Engineer: Which surface does this nanobody cover? The target is an alphaproteobacterial protein containing a class I aminoacyl-tRNA synthetase anticodon-binding domain.

Target sequence: MFGEITPLVDAEDKDFVATAATLLPAGELTGETWSKWANAVKAETGRKGRGLFMTLRKALTGQEHGPDMGALLPLIGRERALKRLQG

Starting nanobody: QVQLQESGGGLVQAGGSLRLSCAASGSTFSTNAVGWYRQAPGKEREFVATIYLLGGTYYADSVKGRFTISRDNAKNTVYLQMNSLKPEDTAVYYCAVRVYRDGDASLRPKYWGQGTQVTVSS

The two are predicted to dock like this:
């Protein structure tokens, strides 16, 4: 997860994931960032539930399952996260 | 049921401008992401631009800086301002609405308009 990962982003999700990248909260990533970010993406896009969370997880980790994203996102870090979301 | 009607297409010389409109009936754009897509003869339909619920936008690289998507919720209408048009922009342009239900994995648009022809001559 900290090294090089091949993000799993379908072509039809590219605009959604790029939009999500613009909504990543400013400042230091914390244990609360994931839920704040997911709520902002939900409000902007209308996407919710499994489609919202799984798409973001796949873009960040390349996997549909794994550790709690609240804990994982700060370990990925902002620069790496934005690079994966952009594609 | 959502019905979409595009308008504003036509013939224009390269370097010119057109503004497309997409009017909806049966629903409001304020609760749905709206996108523009285009299809040239013999090619696959391709993404052009999206506008999201709170005004976020995303553009295909081929149109970024030349096209602007916007929305007027009071008129239930989405626009695509197309500037600096090129012959490669020649296509039928479609507006489309994404409607998400809980549990849906797909981001594919659910409702499509009938399209408006844009022809850019050199």

Analyst: It covers a helical stretch from target E12 to L23, plus a helix end and loop from A43 to G51. Binder CDR2 bridges target D15 and E44, while CDR3 reaches E12 and R47. Numbering is sequential along each chain, not by antibody convention. All structures and outcomes here are computed, not measured.

Engineer: True or false: Y58→K, in CDR2, is predicted to favor binding.

Analyst: False; it is predicted to disfavor it. Binder Y58 rests against target D15 and A18. The lysine candidate has no reliable modelled position, so I can only infer that a flexible chain replaces the ring poorly.

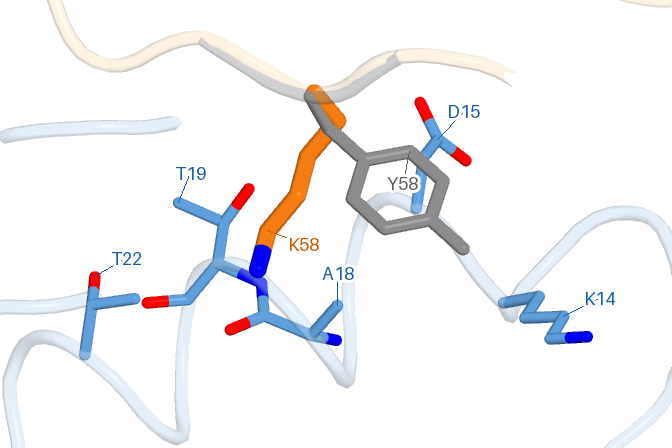
Y58→K overlaid on the earlier pose near target D15 and A18, with the old side chain gray, the new one orange and target residues blue. These views use one predicted model apiece and draw its polar contacts as dashes; the text goes by what most predictions agree on, which may be fewer bonds.

Engineer: Does Y52→F, also in CDR2, improve or worsen predicted binding?

Analyst: Worsens it. Binder Y52 sits among target D15, T19, E44 and T45, hydrogen bonding to D15 and the F16 backbone. Phenylalanine lacks the hydroxyl, which may matter in this setting, though the candidate's placement is uncertain.

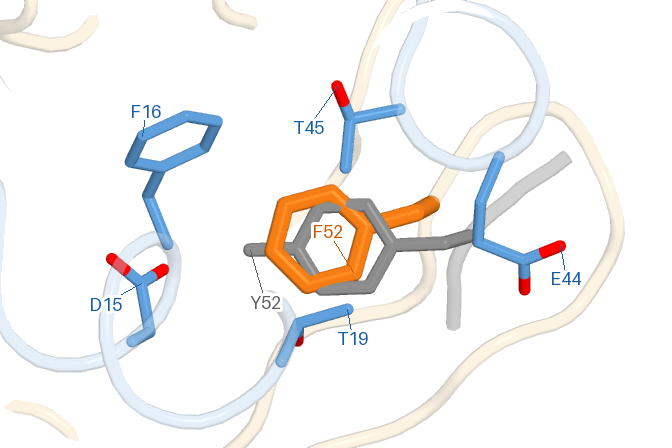
Y52→F beside target D15, F16, T19, E44 and T45.

Engineer: Classify Y58→R by its expected effect on affinity.

Analyst: Affinity-reducing, in the prediction, with no dependable pose. Arginine could in principle pair with target D15, but charge apparently cannot replace the ring's contact with D15 and A18.

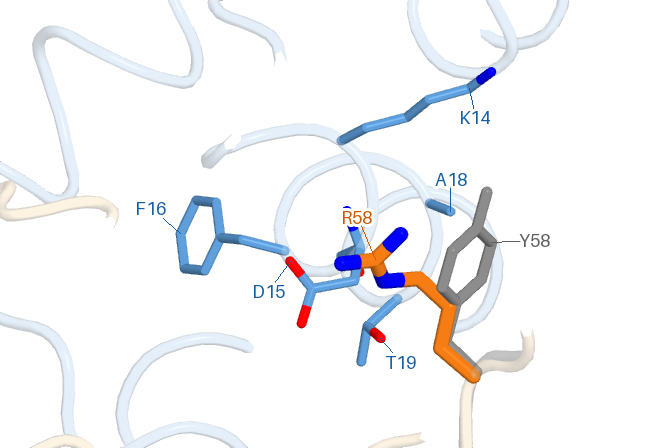
Y58→R overlaid on the earlier pose near target K14, D15 and A18.

Engineer: With L53→V and G55→L in CDR2, plus A105→E in CDR3, is predicted binding increased, decreased or unchanged?

Analyst: Decreased. Binder L53 touches target E44 and T45, the backbones of L53 and G55 hydrogen bond to E44, and that of A105 bonds to target R47. The candidate docks inconclusively, and no single mutation can be blamed.

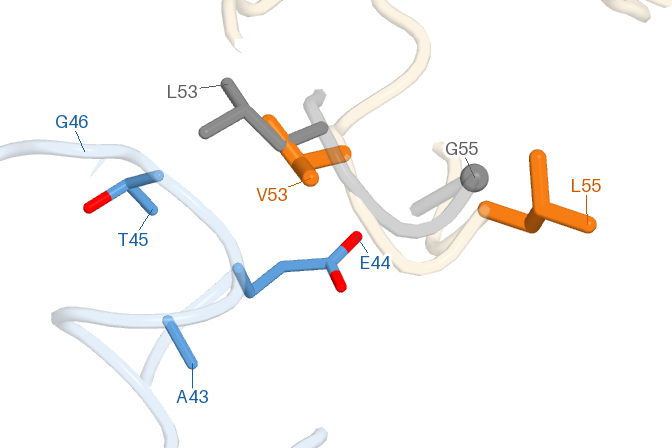
L53→V and G55→L near target A43 through G46.

Engineer: Is binding impaired by Y100→F in CDR3?

Analyst: Yes, it is predicted to be. Binder Y100 lies over target G46 and R47. It has no evident hydrogen bond to lose, and the new arrangement is unresolved, so the contacts don't explain this.

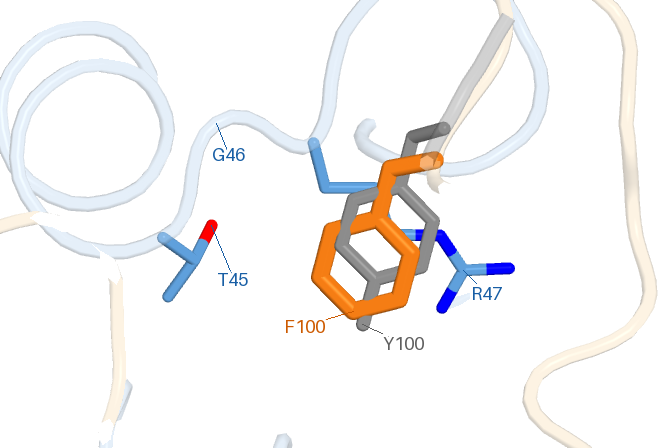
Y100→F beside target T45, G46 and R47.

Engineer: Should I expect R108→H in CDR3 to boost binding?

Analyst: No, expect a decline. Binder R108 meets target E12, and a shorter, mostly uncharged histidine probably suits that acid less. The candidate's pose is too uncertain to confirm it.

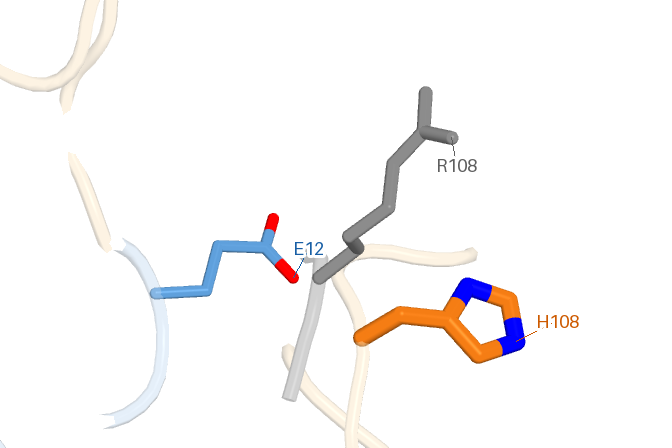
R108→H near target E12.

Engineer: True or false: L53→D would favor binding in the model.

Analyst: False; it is predicted to weaken it, and no convincing complex emerges. Binder L53 leans on target E44 and T45. Aspartate removes hydrophobic surface and likely brings a repulsive charge near E44.

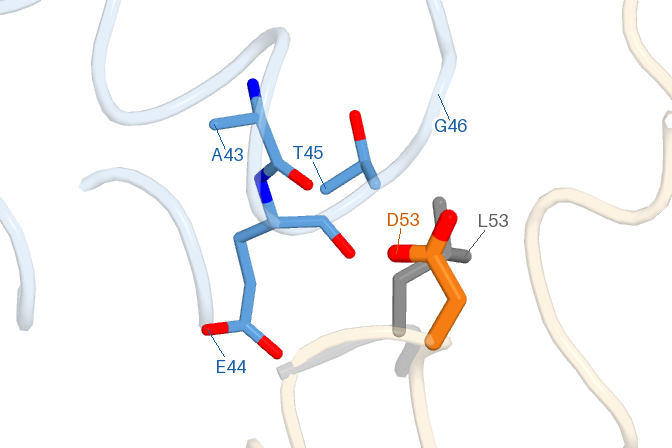
L53→D overlaid on the earlier pose near target E44 and T45.

Engineer: Does A105→V improve or worsen predicted binding?

Analyst: Neither; it looks neutral. Alanine and valine make the same backbone hydrogen bond to target R47, so the side chain seems secondary. The starting design remains the current lead.

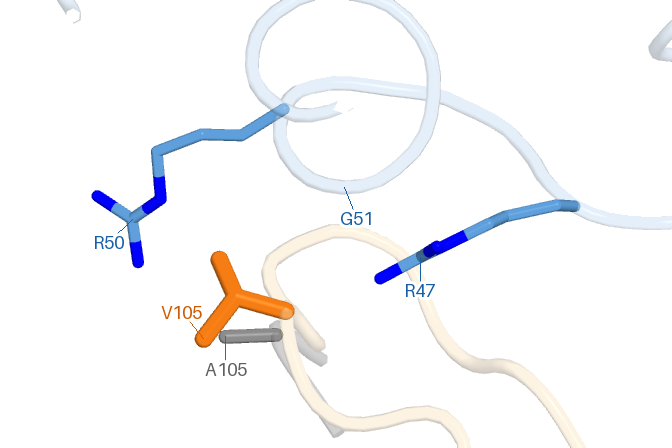
A105→V near target R47, R50 and G51.

Engineer: How would you classify Y52→F, L53→I and G56→R together, all in CDR2?

Analyst: Strongly affinity-enhancing, as predicted, and this becomes the current lead. Binder F52 loses the tyrosine's hydrogen bonds but keeps its snug seat, while I53 preserves the leucine's contacts. R56 retains the glycine's backbone bond to target E44, adding a salt bridge with E44, a hydrogen bond to T22 and contact with T19 and L23. Binder T50 also settles against target D15. Arginine is a plausible contributor, since Y52→F alone fares worse, but it is not isolated.

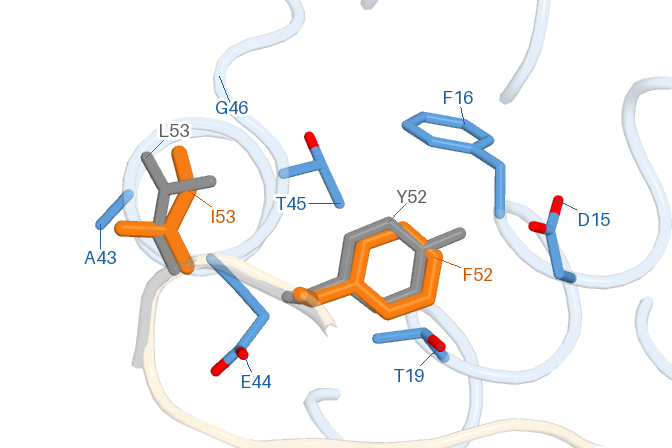
Y52→F and L53→I among target D15, T19, E44 and T45.

Engineer: What happens to predicted binding with F52→Y, I53→L and T57→A in CDR2?

Analyst: It decreases sharply, without a trustworthy pose. Binder F52 and I53 both contact target E44 and T45, whereas T57 has no consistent partner. The cause can't be separated, but R56 is still present and evidently doesn't suffice alone.

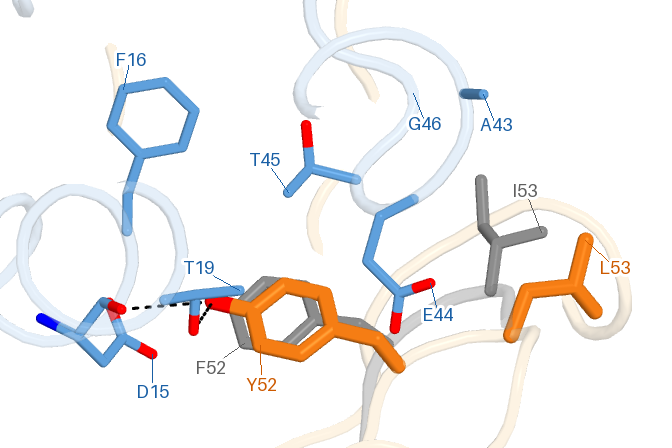
F52→Y and I53→L among target D15, T19, E44 and T45.

Engineer: Is binding impaired by A33→P in CDR1?

Analyst: Not at all; it's predicted to be enhanced, and the current lead takes up P33. Alanine only grazes target T45, while proline sits firmly against it. The ring may fill a small gap and stiffen the loop.

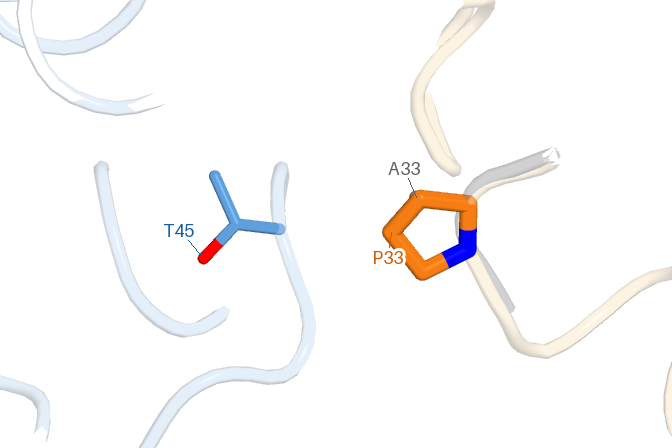
A33→P beside target T45.

Engineer: Should I expect L107→G in CDR3 to boost binding?

Analyst: Yes, a boost is predicted, and G107 joins the current lead. Binder L107 contacts target E12, D13, F16 and R47; glycine just brushes E12, D13 and R47. Binder T50 also loses its close fit to target D15, and Y58 its contact with K14. These losses don't explain the gain, though the loop may be less strained.

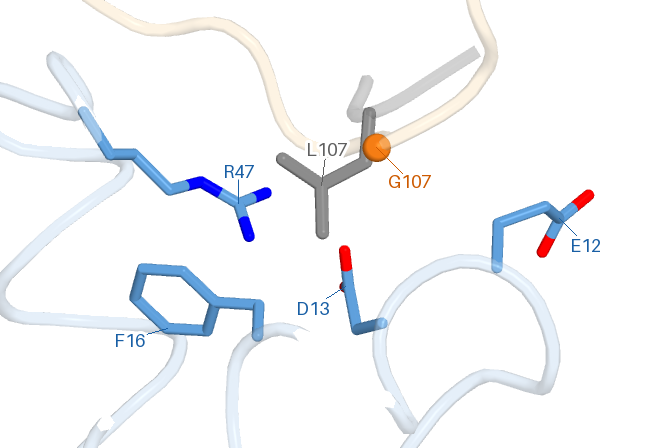
L107→G near target E12, D13, F16 and R47.

Engineer: True or false: on the current lead, Y58→K is predicted to favor binding.

Analyst: False; predicted binding falls steeply, and the placement is again unreliable. The ring's contact with target D15 and A18 appears to matter in this background too.

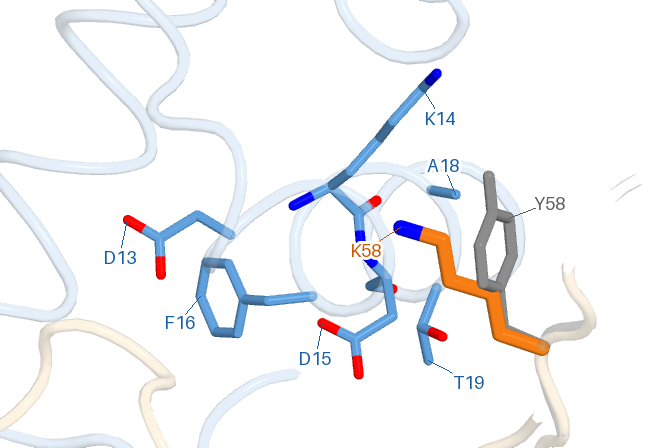
Y58→K overlaid on the earlier pose near target K14, D15 and A18.

Engineer: Does I53→F improve or worsen predicted binding?

Analyst: Neither; it comes out about level, so I53 stays. Phenylalanine keeps the backbone bond to target E44 but loses the close fit against E44 and T45. Binder P33 leaves target T45, while T50 regains its fit to D15. The backbone bond may count for more than the exact hydrophobic shape.

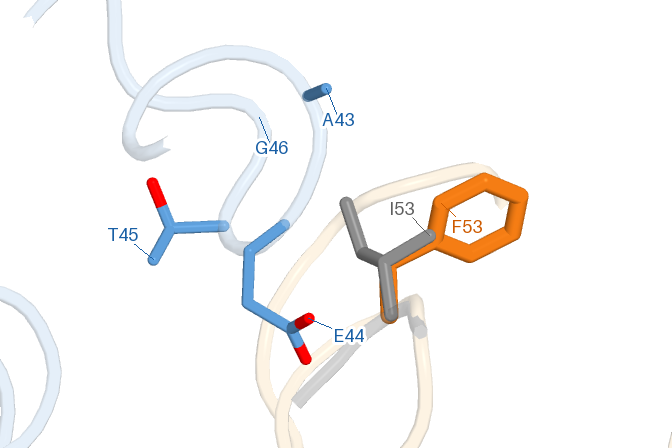
I53→F near target E44 and T45.

Engineer: Is G55→R predicted to be affinity-enhancing, affinity-reducing or neutral?

Analyst: Neutral, so G55 stays. The backbone bond to target E44 persists and binder T50 nestles against target D15, but the arginine forms no salt bridge. Being near an acid is apparently not enough.

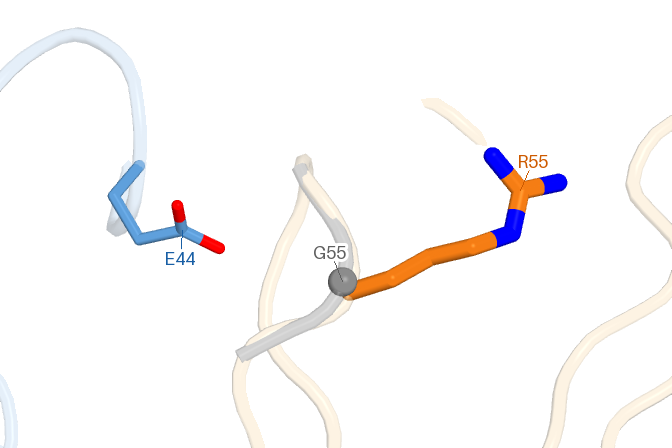
G55→R near target E44.

Engineer: Classify predicted binding with F52→Y and R56→G, plus D102→G in CDR3.

Analyst: Greatly decreased. Binder Y52 restores hydrogen bonds to target D15 and F16, but G56 keeps only its backbone bond to E44, giving up the salt bridge and the contacts with T19, T22 and L23. G102 loses the aspartate's bond to the target R50 backbone and merely skims K48. Binder A105 also loses its bond to target R47. Those losses plausibly outweigh the gain, though their shares are unknown.

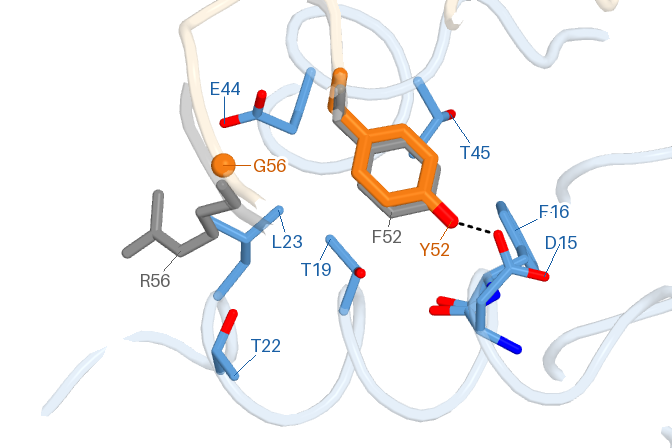
F52→Y and R56→G among target D15, T19, T22, L23 and E44.

Engineer: Which design comes out best overall?

Analyst: The one carrying A33→P, Y52→F, L53→I, G56→R and L107→G. It is predicted to bind far better than the start, with a confidently modelled interface.

Final sequence: QVQLQESGGGLVQAGGSLRLSCAASGSTFSTNPVGWYRQAPGKEREFVATIFILGRTYYADSVKGRFTISRDNAKNTVYLQMNSLKPEDTAVYYCAVRVYRDGDASGRPKYWGQGTQVTVSS

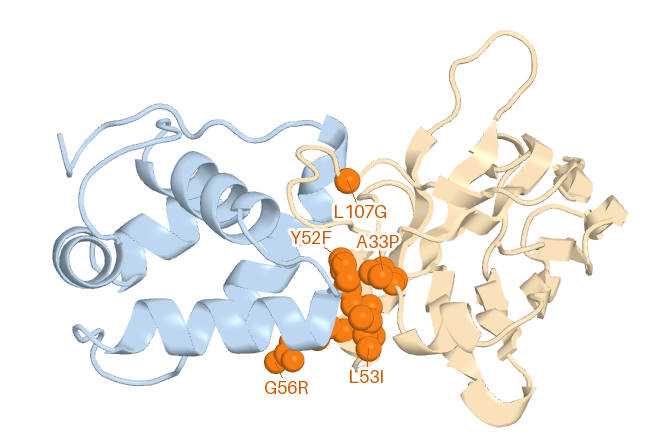
The final complex, with the target pale blue, the binder pale orange and side chains that differ from the start as orange spheres.

Engineer: So what does this target want from a binder?

Analyst: The predictions favor an interface built around target D15 and E44. Binder F47, T50, F52, Y58 and R98 surround D15 with aromatic rings, a hydrogen bond and a salt bridge. The backbone of binder 53 to 56 grips E44, with R56 adding a salt bridge and reaching T22. F52, I53 and R56 are favored as a set, and P33 suits target T45.

In CDR3, they favor Y100 over target G46 and R47, R108 paired with target E12, and glycine at 107, while D102 and A105 hydrogen bond to target R50 and R47. Binder 53 tolerates phenylalanine, 55 arginine and 105 valine, without predicted gain. The predictions argue against lysine or arginine at 58, aspartate at 53, phenylalanine at 100, histidine at 108, and making Y52→F alone in the starting design.